Mutations in a minibinder against a bacterial MarR family regulator

The target was a bacterial DNA-binding transcriptional regulator of the MarR family. Its binding site was mostly helical, with a short loop and part of a strand, and combined charged side chains, notably arginines, with histidines and hydrophobic residues.

Target sequence: MSDHDETFTAALETARRLHRSTTALSRRLLADRPAEGMSTTKLGVLGQLHREGPATATALAAYLRIQPQSLTRLLADLEGQGHIARRPDAADRRQVRIEITDTGRRALFGDVHGRRTALARAMITTLTPTERELLRLAAGLMDRLADADPGPNNPISEEGDA

Starting 83-residue minibinder: SGYLADLGRNLTEETAFEIFEKLKAIYERKKDSMSKEERREFIDALERLWEFLYEMEKKGIDPKEAKAASSAVSYMVYYLNQQ

Predicted complex (target, then binder):
């Protein structure tokens, strides 16, 4: 086996572990829902609107991989809470674009802050100061890896190309 | 880069609104012309400010002003994500 093959094999092992570990950590942070907190699906809608801007209900349903009928009630709840607003689409006034409001951004950011705070507490109770510093450096490396890929060009990423 | 990180290190209850005004001024001037790396760094600074203002509001320290400022910060992050 050449040194090149060994280098790729080692990198693949690290990538496998990293992928599994980040997925598990993300799921733990999302699954730790406070009783008074917003549902994961509602947060998904607000997060998508925050990151990508206004969208139709059809685009949101596709992104979240849920049935459009399930989204209808959820959007009505979000609108009733003042977290989203509906506006006619400029290109086709019969279509409605959904956008996040100031109140919705506050709710989204508050939830994100709460999850980051919970992670910080877990880091303090579970890891040494040196291990926390290693995580800080690793986060920087992850940022570099994310920038090296072209990134998603559309809401639907090329899942098989990882 | 280091300038934005230095602003974050100076976040106190006494300086938070001054830092907000400085970041807002930069945003207004550069929001449509940041490089990808500049935008990432600026969003990081904005999020650090948002968290600080949110905690101020929770503690009852200038809560109306902190809420208003954090709302504006969240919109700046939203706008920059559109770029």
């Amino acid at each position: 086996m050449s040194d090149h093959d060994e280098t790729f094999t080692a990198a693949l092992e690290t990538a496998r572990r990293l992928h599994r570990s980040t997925t598990a950590l993300s799921r733990r942070l999302l699954a730790d829902r406070p009783a008074e907190g917003m549902s994961t699906t509602k947060l998904g809608v607000l997060g998508q609107l925050h990151r990508e801007g206004p969208a139709t209900a059809t685009a949101l349903a596709a992104y979240l991989r849920i049935q459009p009928q399930s989204l209808t009630r959820l959007l009505a709840d979000l609108e009733g809470q003042g977290h989203i607003a509906r506006r006619p689409d400029a290109a086709d006034r019969r279509q409605v674009r959904i956008e996040i409001t100031d109140t919705g951004r506050r709710a989204l950011f508050g939830d994100v802050h709460g999850r980051r705070t919970a992670l910080a507490r877990a880091m303090i109770t579970t890891l040494t100061p040196t291990e926390r510093e290693l995580l800080r450096l690793a986060a920087g490396l992850m940022d570099r890896l994310a920038d090296a890929d072209p990134g998603p060009n559309n809401p639907i990423s090329e899942e098989g190309d990882a | 880069s280091g300038y934005l990180a230095d602003l974050g290190r100076n976040l106190t209850e006494e300086t938070a609104f001054e830092i907000f005004e400085k970041l807002k001024a930069i945003y207004e001037r550069k929001k449509d012309s940041m490089s990808k790396e500049e935008r990432r760094e600026f969003i990081d600074a904005l999020e650090r400010l948002w968290e600080f203002l949110y905690e101020m509001e929770k503690k009852g320290i200038d809560p109306k002003e902190a809420k208003a400022a954090s709302s504006a910060v969240s919109y700046m992050v939203y706008y920059l994500n559109q770029q």

Helix 3 of the starting binder contacted target Arg106, Phe109, Gly110, His113, Arg116 and Asp147. Helix 4 contacted target His50, Gly53, Ile100, Arg105, Arg106 and Phe109. Each design was made from the running best, initially the starting binder, and compared with it. All structures and binding changes were computed, not measured.

1. The first design changed tyrosine 78 to isoleucine and was predicted to underperform the running best. On helix 4, binder Tyr78 had rested against target His50, Gly53, Ile100 and Arg105. The mutant could not be placed reliably on the target, so its contacts were unknown. A shorter, branched side chain probably could not span the surface covered by the aromatic ring. Tyr78 was retained.

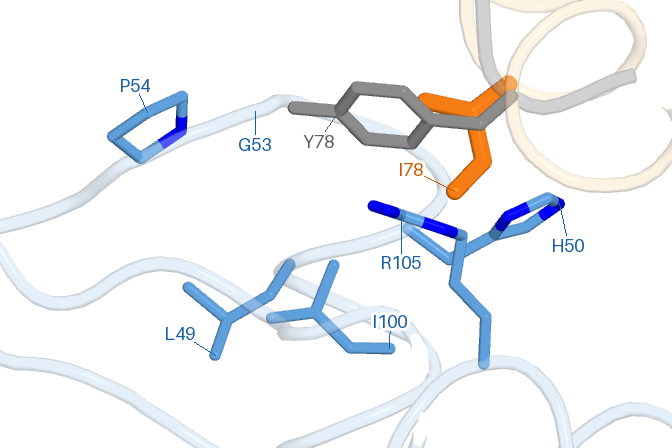
Tyrosine 78 (gray) to isoleucine (orange), with target residues in blue, including His50, Gly53, Ile100 and Arg105. Dashes in these pictures mark polar contacts in a single prediction; the discussion ignores those that don't recur across predictions.

2. For glutamate 57 to arginine, the predicted consequence was much worse binding. Binder Glu57, on helix 3, had formed a salt bridge with target Arg106. No dependable structure of the new complex emerged, but reversing the charge would be expected to turn that attraction into repulsion. The mutation was discarded.

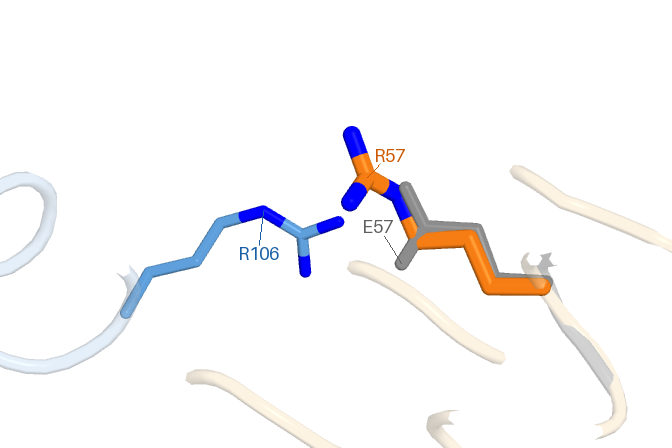
Glutamate 57 to arginine beside target Arg106, overlaid on the earlier design's pose.

3. Once arginine 40 to lysine, glutamate 47 to alanine and serine 70 to threonine were introduced, the binder was predicted to bind far more loosely. On helix 3, binder Arg40 and Glu47 had made salt bridges with target Asp147 and Arg116, respectively, while Ser70 on helix 4 had only grazed target Arg106. The mutant's placement was uncertain. Alanine cannot form a salt bridge, and lysine presents its charge differently from arginine, so weaker charge pairing was a plausible cause, although no single mutation could be blamed. The running best was unchanged.

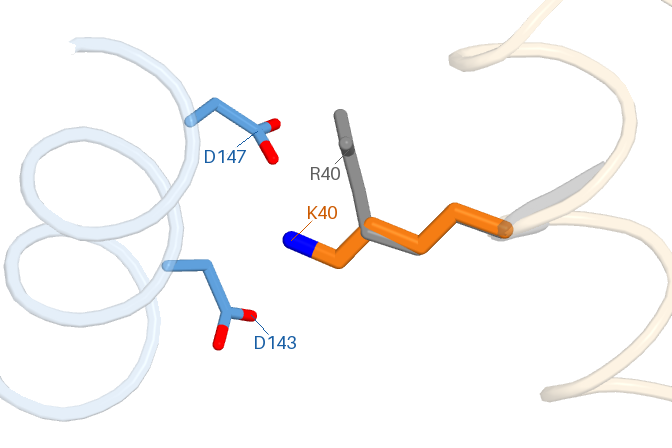
Arginine 40 to lysine with target Asp143 and Asp147, overlaid on the earlier design's pose.

4. Tyrosine 75 to tryptophan was assessed, and the binder fell short of the running best in the prediction. Binder Tyr75, on helix 4, had lain against target Arg105, and the model gave no trustworthy arrangement for its replacement. Either ring can stack on arginine, so the larger indole may simply have fitted this position less well. Tyr75 stayed.

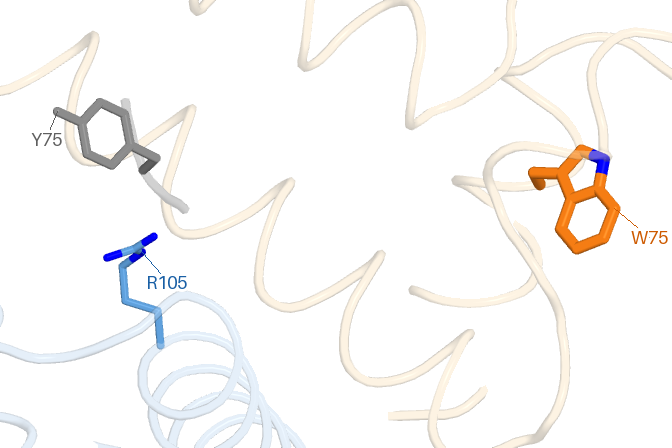
Tyrosine 75 to tryptophan beside target Arg105, overlaid on the earlier design's pose.

5. In the case of glutamate 51 to histidine, computed binding worsened. Binder Glu51, on helix 3, had packed against target His113 and paired with the charge of target Arg116. The new contacts could not be established. Histidine is mostly neutral, and it probably suited this basic patch less well than an acidic side chain. The mutation was not kept.

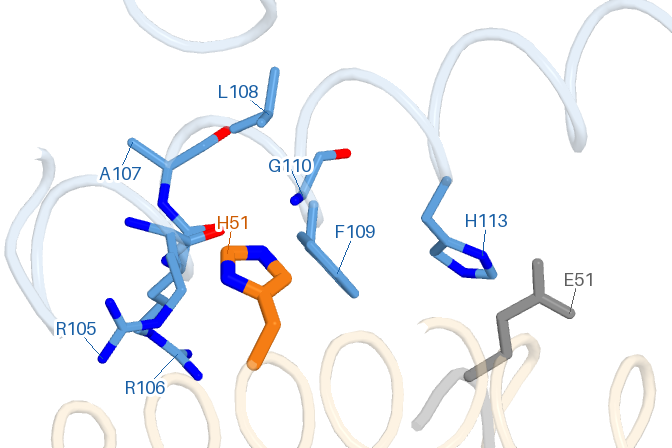
Glutamate 51 to histidine, with target residues including Arg106, Phe109, Gly110 and His113.

6. With valine 77 to isoleucine in place, the binder was predicted to bind much more tightly. Like the valine before it, Ile77 on helix 4 sat against target His50 and Phe109. Elsewhere, binder Ser71 gained a hydrogen bond to target Asp102. Isoleucine keeps valine's branching and adds a carbon, which may have filled the space by the target's rings more completely. This design became the running best.

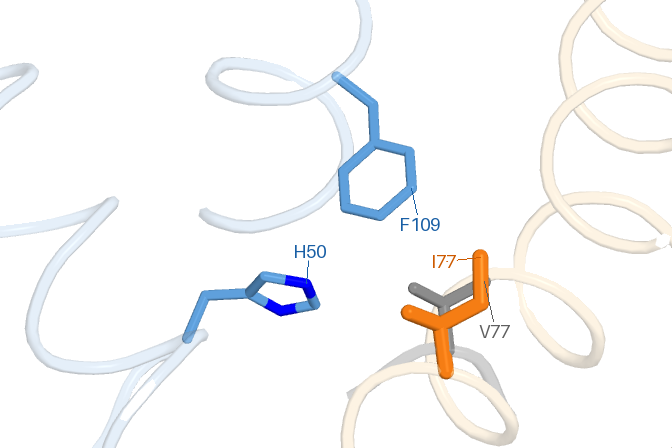
Valine 77 to isoleucine with target His50 and Phe109.

7. Glutamate 47 to tryptophan, isoleucine 77 to tyrosine and tyrosine 78 to tryptophan were assessed together, and the binder was predicted to underperform the running best by a wide margin. Binder Glu47 had paired with target Arg116, Ile77 had contacted target His50 and Phe109, and Tyr78 had covered target His50, Gly53 and Ile100. No reliable complex was obtained. Loss of the salt bridge on helix 3 or crowding by the larger rings on helix 4 could have been responsible, but their effects were not separated. None of these mutations was kept.

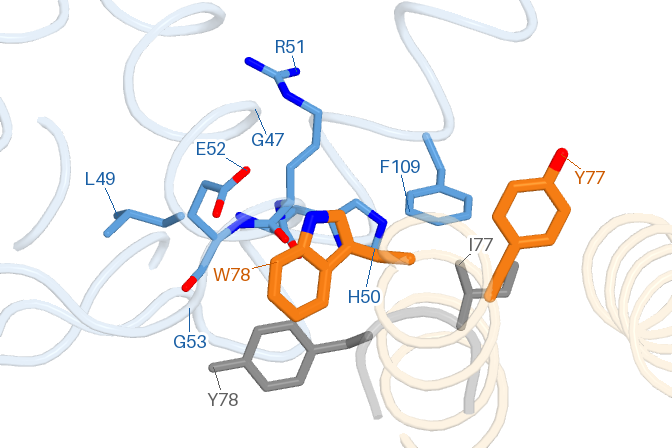
Tyrosine 78 to tryptophan and isoleucine 77 to tyrosine near target His50, Gly53 and Phe109, overlaid on the earlier design's pose.

8. For serine 70 to threonine alone, predicted binding improved. Both side chains made only marginal contact from helix 4 with target Arg106, although nearby binder Lys67 now packed against that arginine. The contacts of Thr70 itself did not explain the gain; its extra methyl group may have acted through its neighbours. The result suggested that the loss in design 3 came from the other mutations, though that design also lacked Ile77. Thr70 joined Ile77 in the running best.

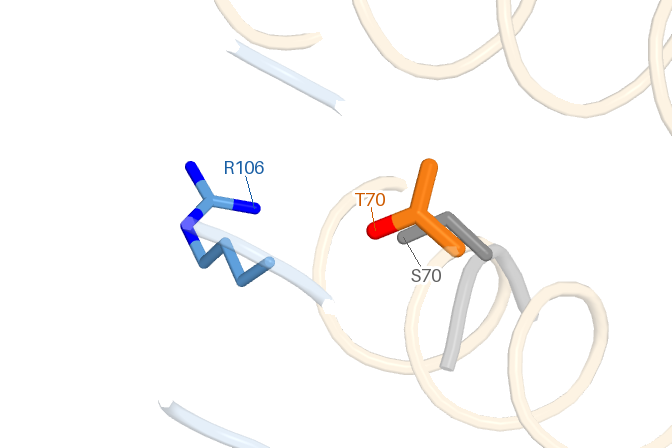
Serine 70 to threonine beside target Arg106.

9. Once glutamate 51 to leucine was introduced, modelled binding became far looser. Binder Glu51 had still contacted target His113 and formed its salt bridge with target Arg116, whereas the leucine mutant could not be positioned with confidence. Leucine offers neither charge nor side-chain hydrogen bonding. Together with design 5, this suggested a preference for an acid at this position. The mutation was dropped.

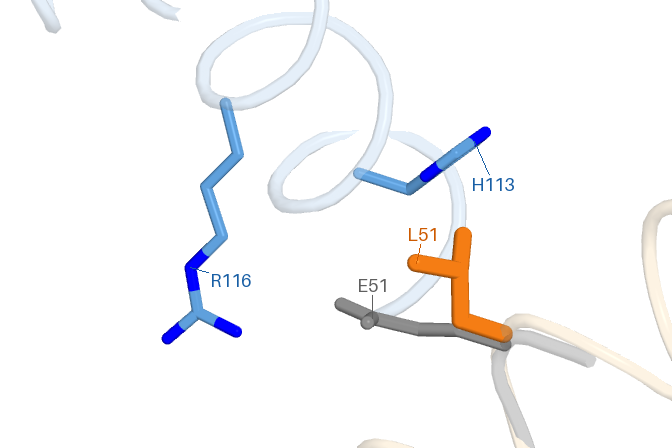
Glutamate 51 to leucine with target His113 and Arg116.

10. Serine 74 to alanine was assessed, and the binder was predicted to fall far behind the running best. On helix 4, binder Ser74 had hydrogen-bonded to target Arg105 and packed against both it and Phe109. Ala74 kept only the Phe109 contact. Binder Ser71 also lost its hydrogen bond to target Asp102, Tyr75 its contact with target Arg105, and Ile77 its contact with target His50. New hydrogen bonds from binder Thr70 to target Arg106 and from binder Gln82 to the backbone of target His50 evidently did not compensate. The serine hydroxyl appeared to help seat the whole helix, and Ser74 was retained.

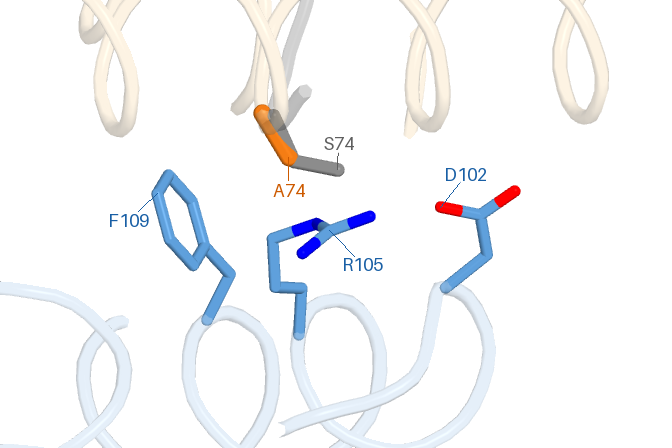
Serine 74 to alanine with target Asp102, Arg105 and Phe109.

11. For tryptophan 50 to methionine, the computed consequence was a large loss of binding. Binder Trp50, on helix 3, had spanned target Phe109 and His113, but Met50 reached only Phe109. Binder Glu51 and Tyr54 gained contact with target Phe109 while binder Ser74 and Ile77 lost it, and binder Asn81 lost a hydrogen bond to target His50. A narrow, flexible side chain apparently could not replace the broad indole in organizing this region. Trp50 stayed.

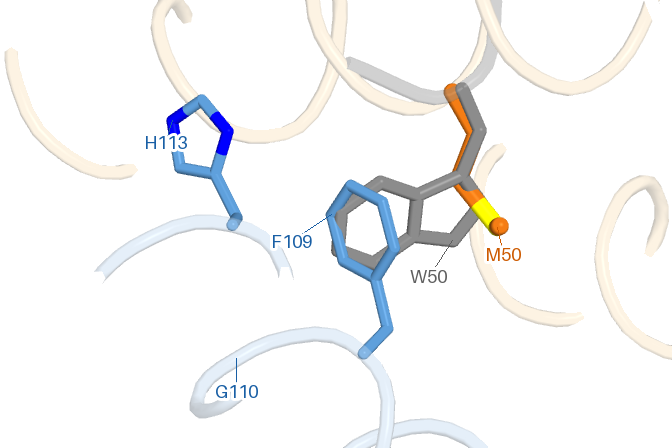
Tryptophan 50 to methionine with target Phe109, Gly110 and His113.

12. With tryptophan 50 to phenylalanine in place, the binder was predicted to bind much more loosely. Binder Phe50 also touched target Phe109 without reaching His113. Binder Ser74 lost its hydrogen bond and packing with target Arg105, although Tyr54 gained contact with target Gly110 and Thr70 a hydrogen bond to target Arg106. Aromatic character alone therefore seemed insufficient, and both replacements pointed to a need for tryptophan's reach. The running best was unchanged.

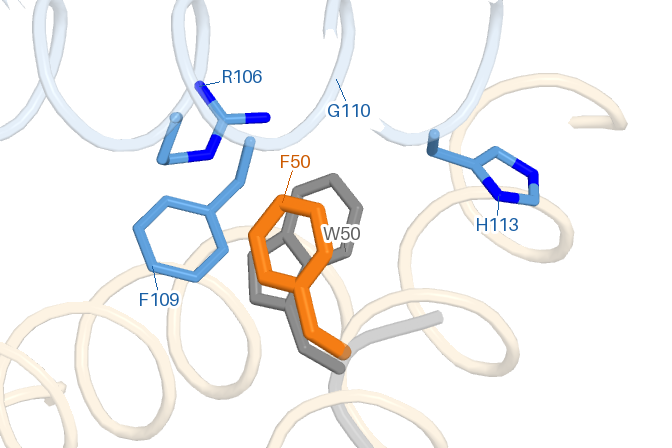
Tryptophan 50 to phenylalanine with target Arg106, Phe109, Gly110 and His113.

13. Lysine 67 to serine was assessed, and the binder greatly underperformed the running best in the prediction. Binder Lys67, on helix 4, had packed against target Arg106 despite their shared positive charge. Ser67 scarcely reached that arginine, and binder Ser71 lost its hydrogen bond to target Asp102. The packing supplied by lysine's long chain probably outweighed the repulsion. Lys67 was retained.

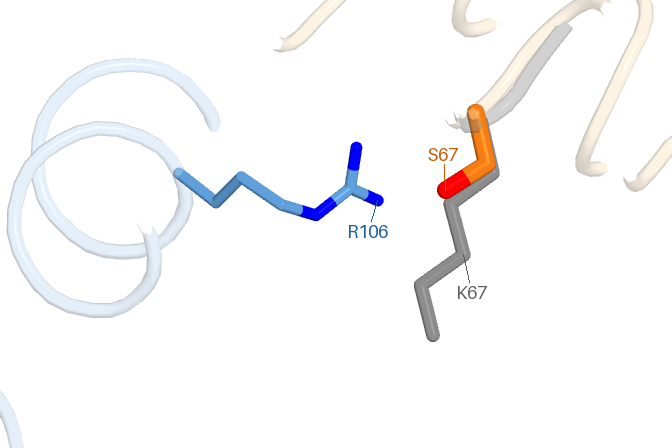
Lysine 67 to serine beside target Arg106.

14. For the combination of glutamate 51 to aspartate, asparagine 81 to tyrosine and glutamine 82 to arginine, predicted binding improved. Binder Asp51 gave up the salt bridge with target Arg116, but stayed against target His113 and added a hydrogen bond to it. That salt bridge thus appeared dispensable here, with an acid still in place. On helix 4, binder Asn81 had hydrogen-bonded to the backbone and side chain of target His50 and contacted target Arg51; Tyr81 instead packed against both residues. Binder Gln82 had rested on target Gly53, whereas Arg82 only brushed target Glu52, Gly53 and Pro54. The new hydrogen bond or the aromatic packing may have helped, but no mutation was tested alone. All three were carried into the running best.

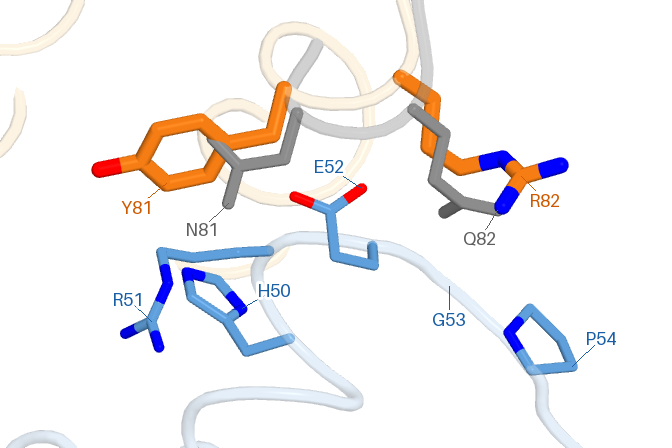
Asparagine 81 to tyrosine and glutamine 82 to arginine with target His50, Arg51, Glu52, Gly53 and Pro54.

15. Once tyrosine 54 to histidine, serine 74 to tyrosine and arginine 82 to leucine were introduced, the binder was expected to bind far more loosely. Binder Tyr54, on helix 3, had lain against target His113, Ser74 had engaged target Arg105 and Phe109, and Arg82 had skimmed the target around Gly53. The mutant's binding arrangement was unresolved. A bulky ring in place of the closely packed serine was a plausible cause, but the other mutations could also have contributed. None was kept.

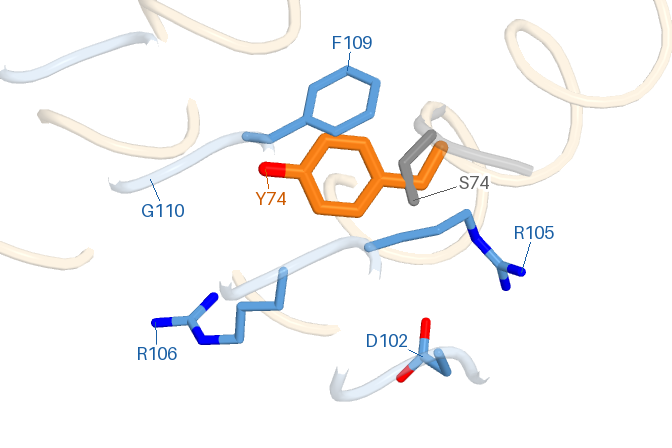
Serine 74 to tyrosine near target Asp102, Arg105, Arg106 and Phe109, overlaid on the earlier design's pose.

Design 14 was the best overall. It carried glutamate 51 to aspartate, serine 70 to threonine, valine 77 to isoleucine, asparagine 81 to tyrosine and glutamine 82 to arginine. Its interface was modelled with confidence, and it was predicted to bind far better than the starting binder.

Final sequence: SGYLADLGRNLTEETAFEIFEKLKAIYERKKDSMSKEERREFIDALERLWDFLYEMEKKGIDPKEAKAATSAVSYMIYYLYRQ

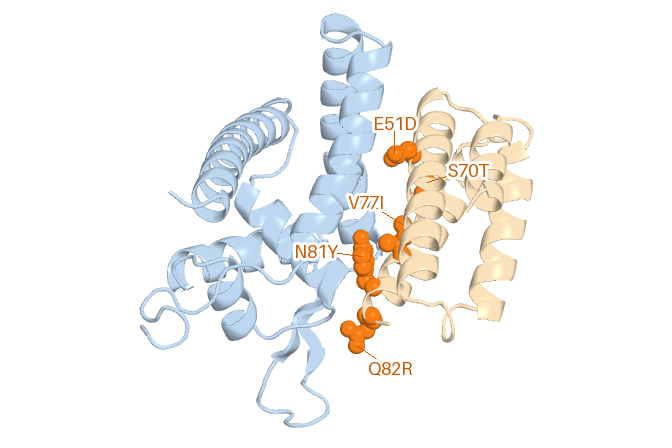
The whole final complex, with the target in pale blue, the binder in pale orange and the side chains that differ from the start as orange spheres.

The predictions favored a binder that packed closely around target Phe109, His50 and His113 while engaging the surrounding charges. On binder helix 3, this meant a full-sized tryptophan at position 50, an acid at 51 near target His113, and glutamate at 57 opposite target Arg106. Binder Arg40 and Glu47 kept their salt bridges and Tyr54 its packing, although these were only mutated in combinations.

On binder helix 4, the predictions favored the long lysine at 67, threonine at 70, a small hydrogen-bonding serine at 74, isoleucine at 77, and tyrosines at 75 and 78. A hydrogen bond from binder Ser71 to target Asp102 accompanied the largest predicted gain, while Tyr81 and Arg82 were supported only as a group with Asp51. The computed results argued against a positive charge at binder position 57, histidine or leucine at 51, smaller side chains at 50, 67 or 78, a larger ring at 75, and loss of the hydroxyl at 74. Bulky rings at 74 and 77 were also suspect, though neither was tested alone.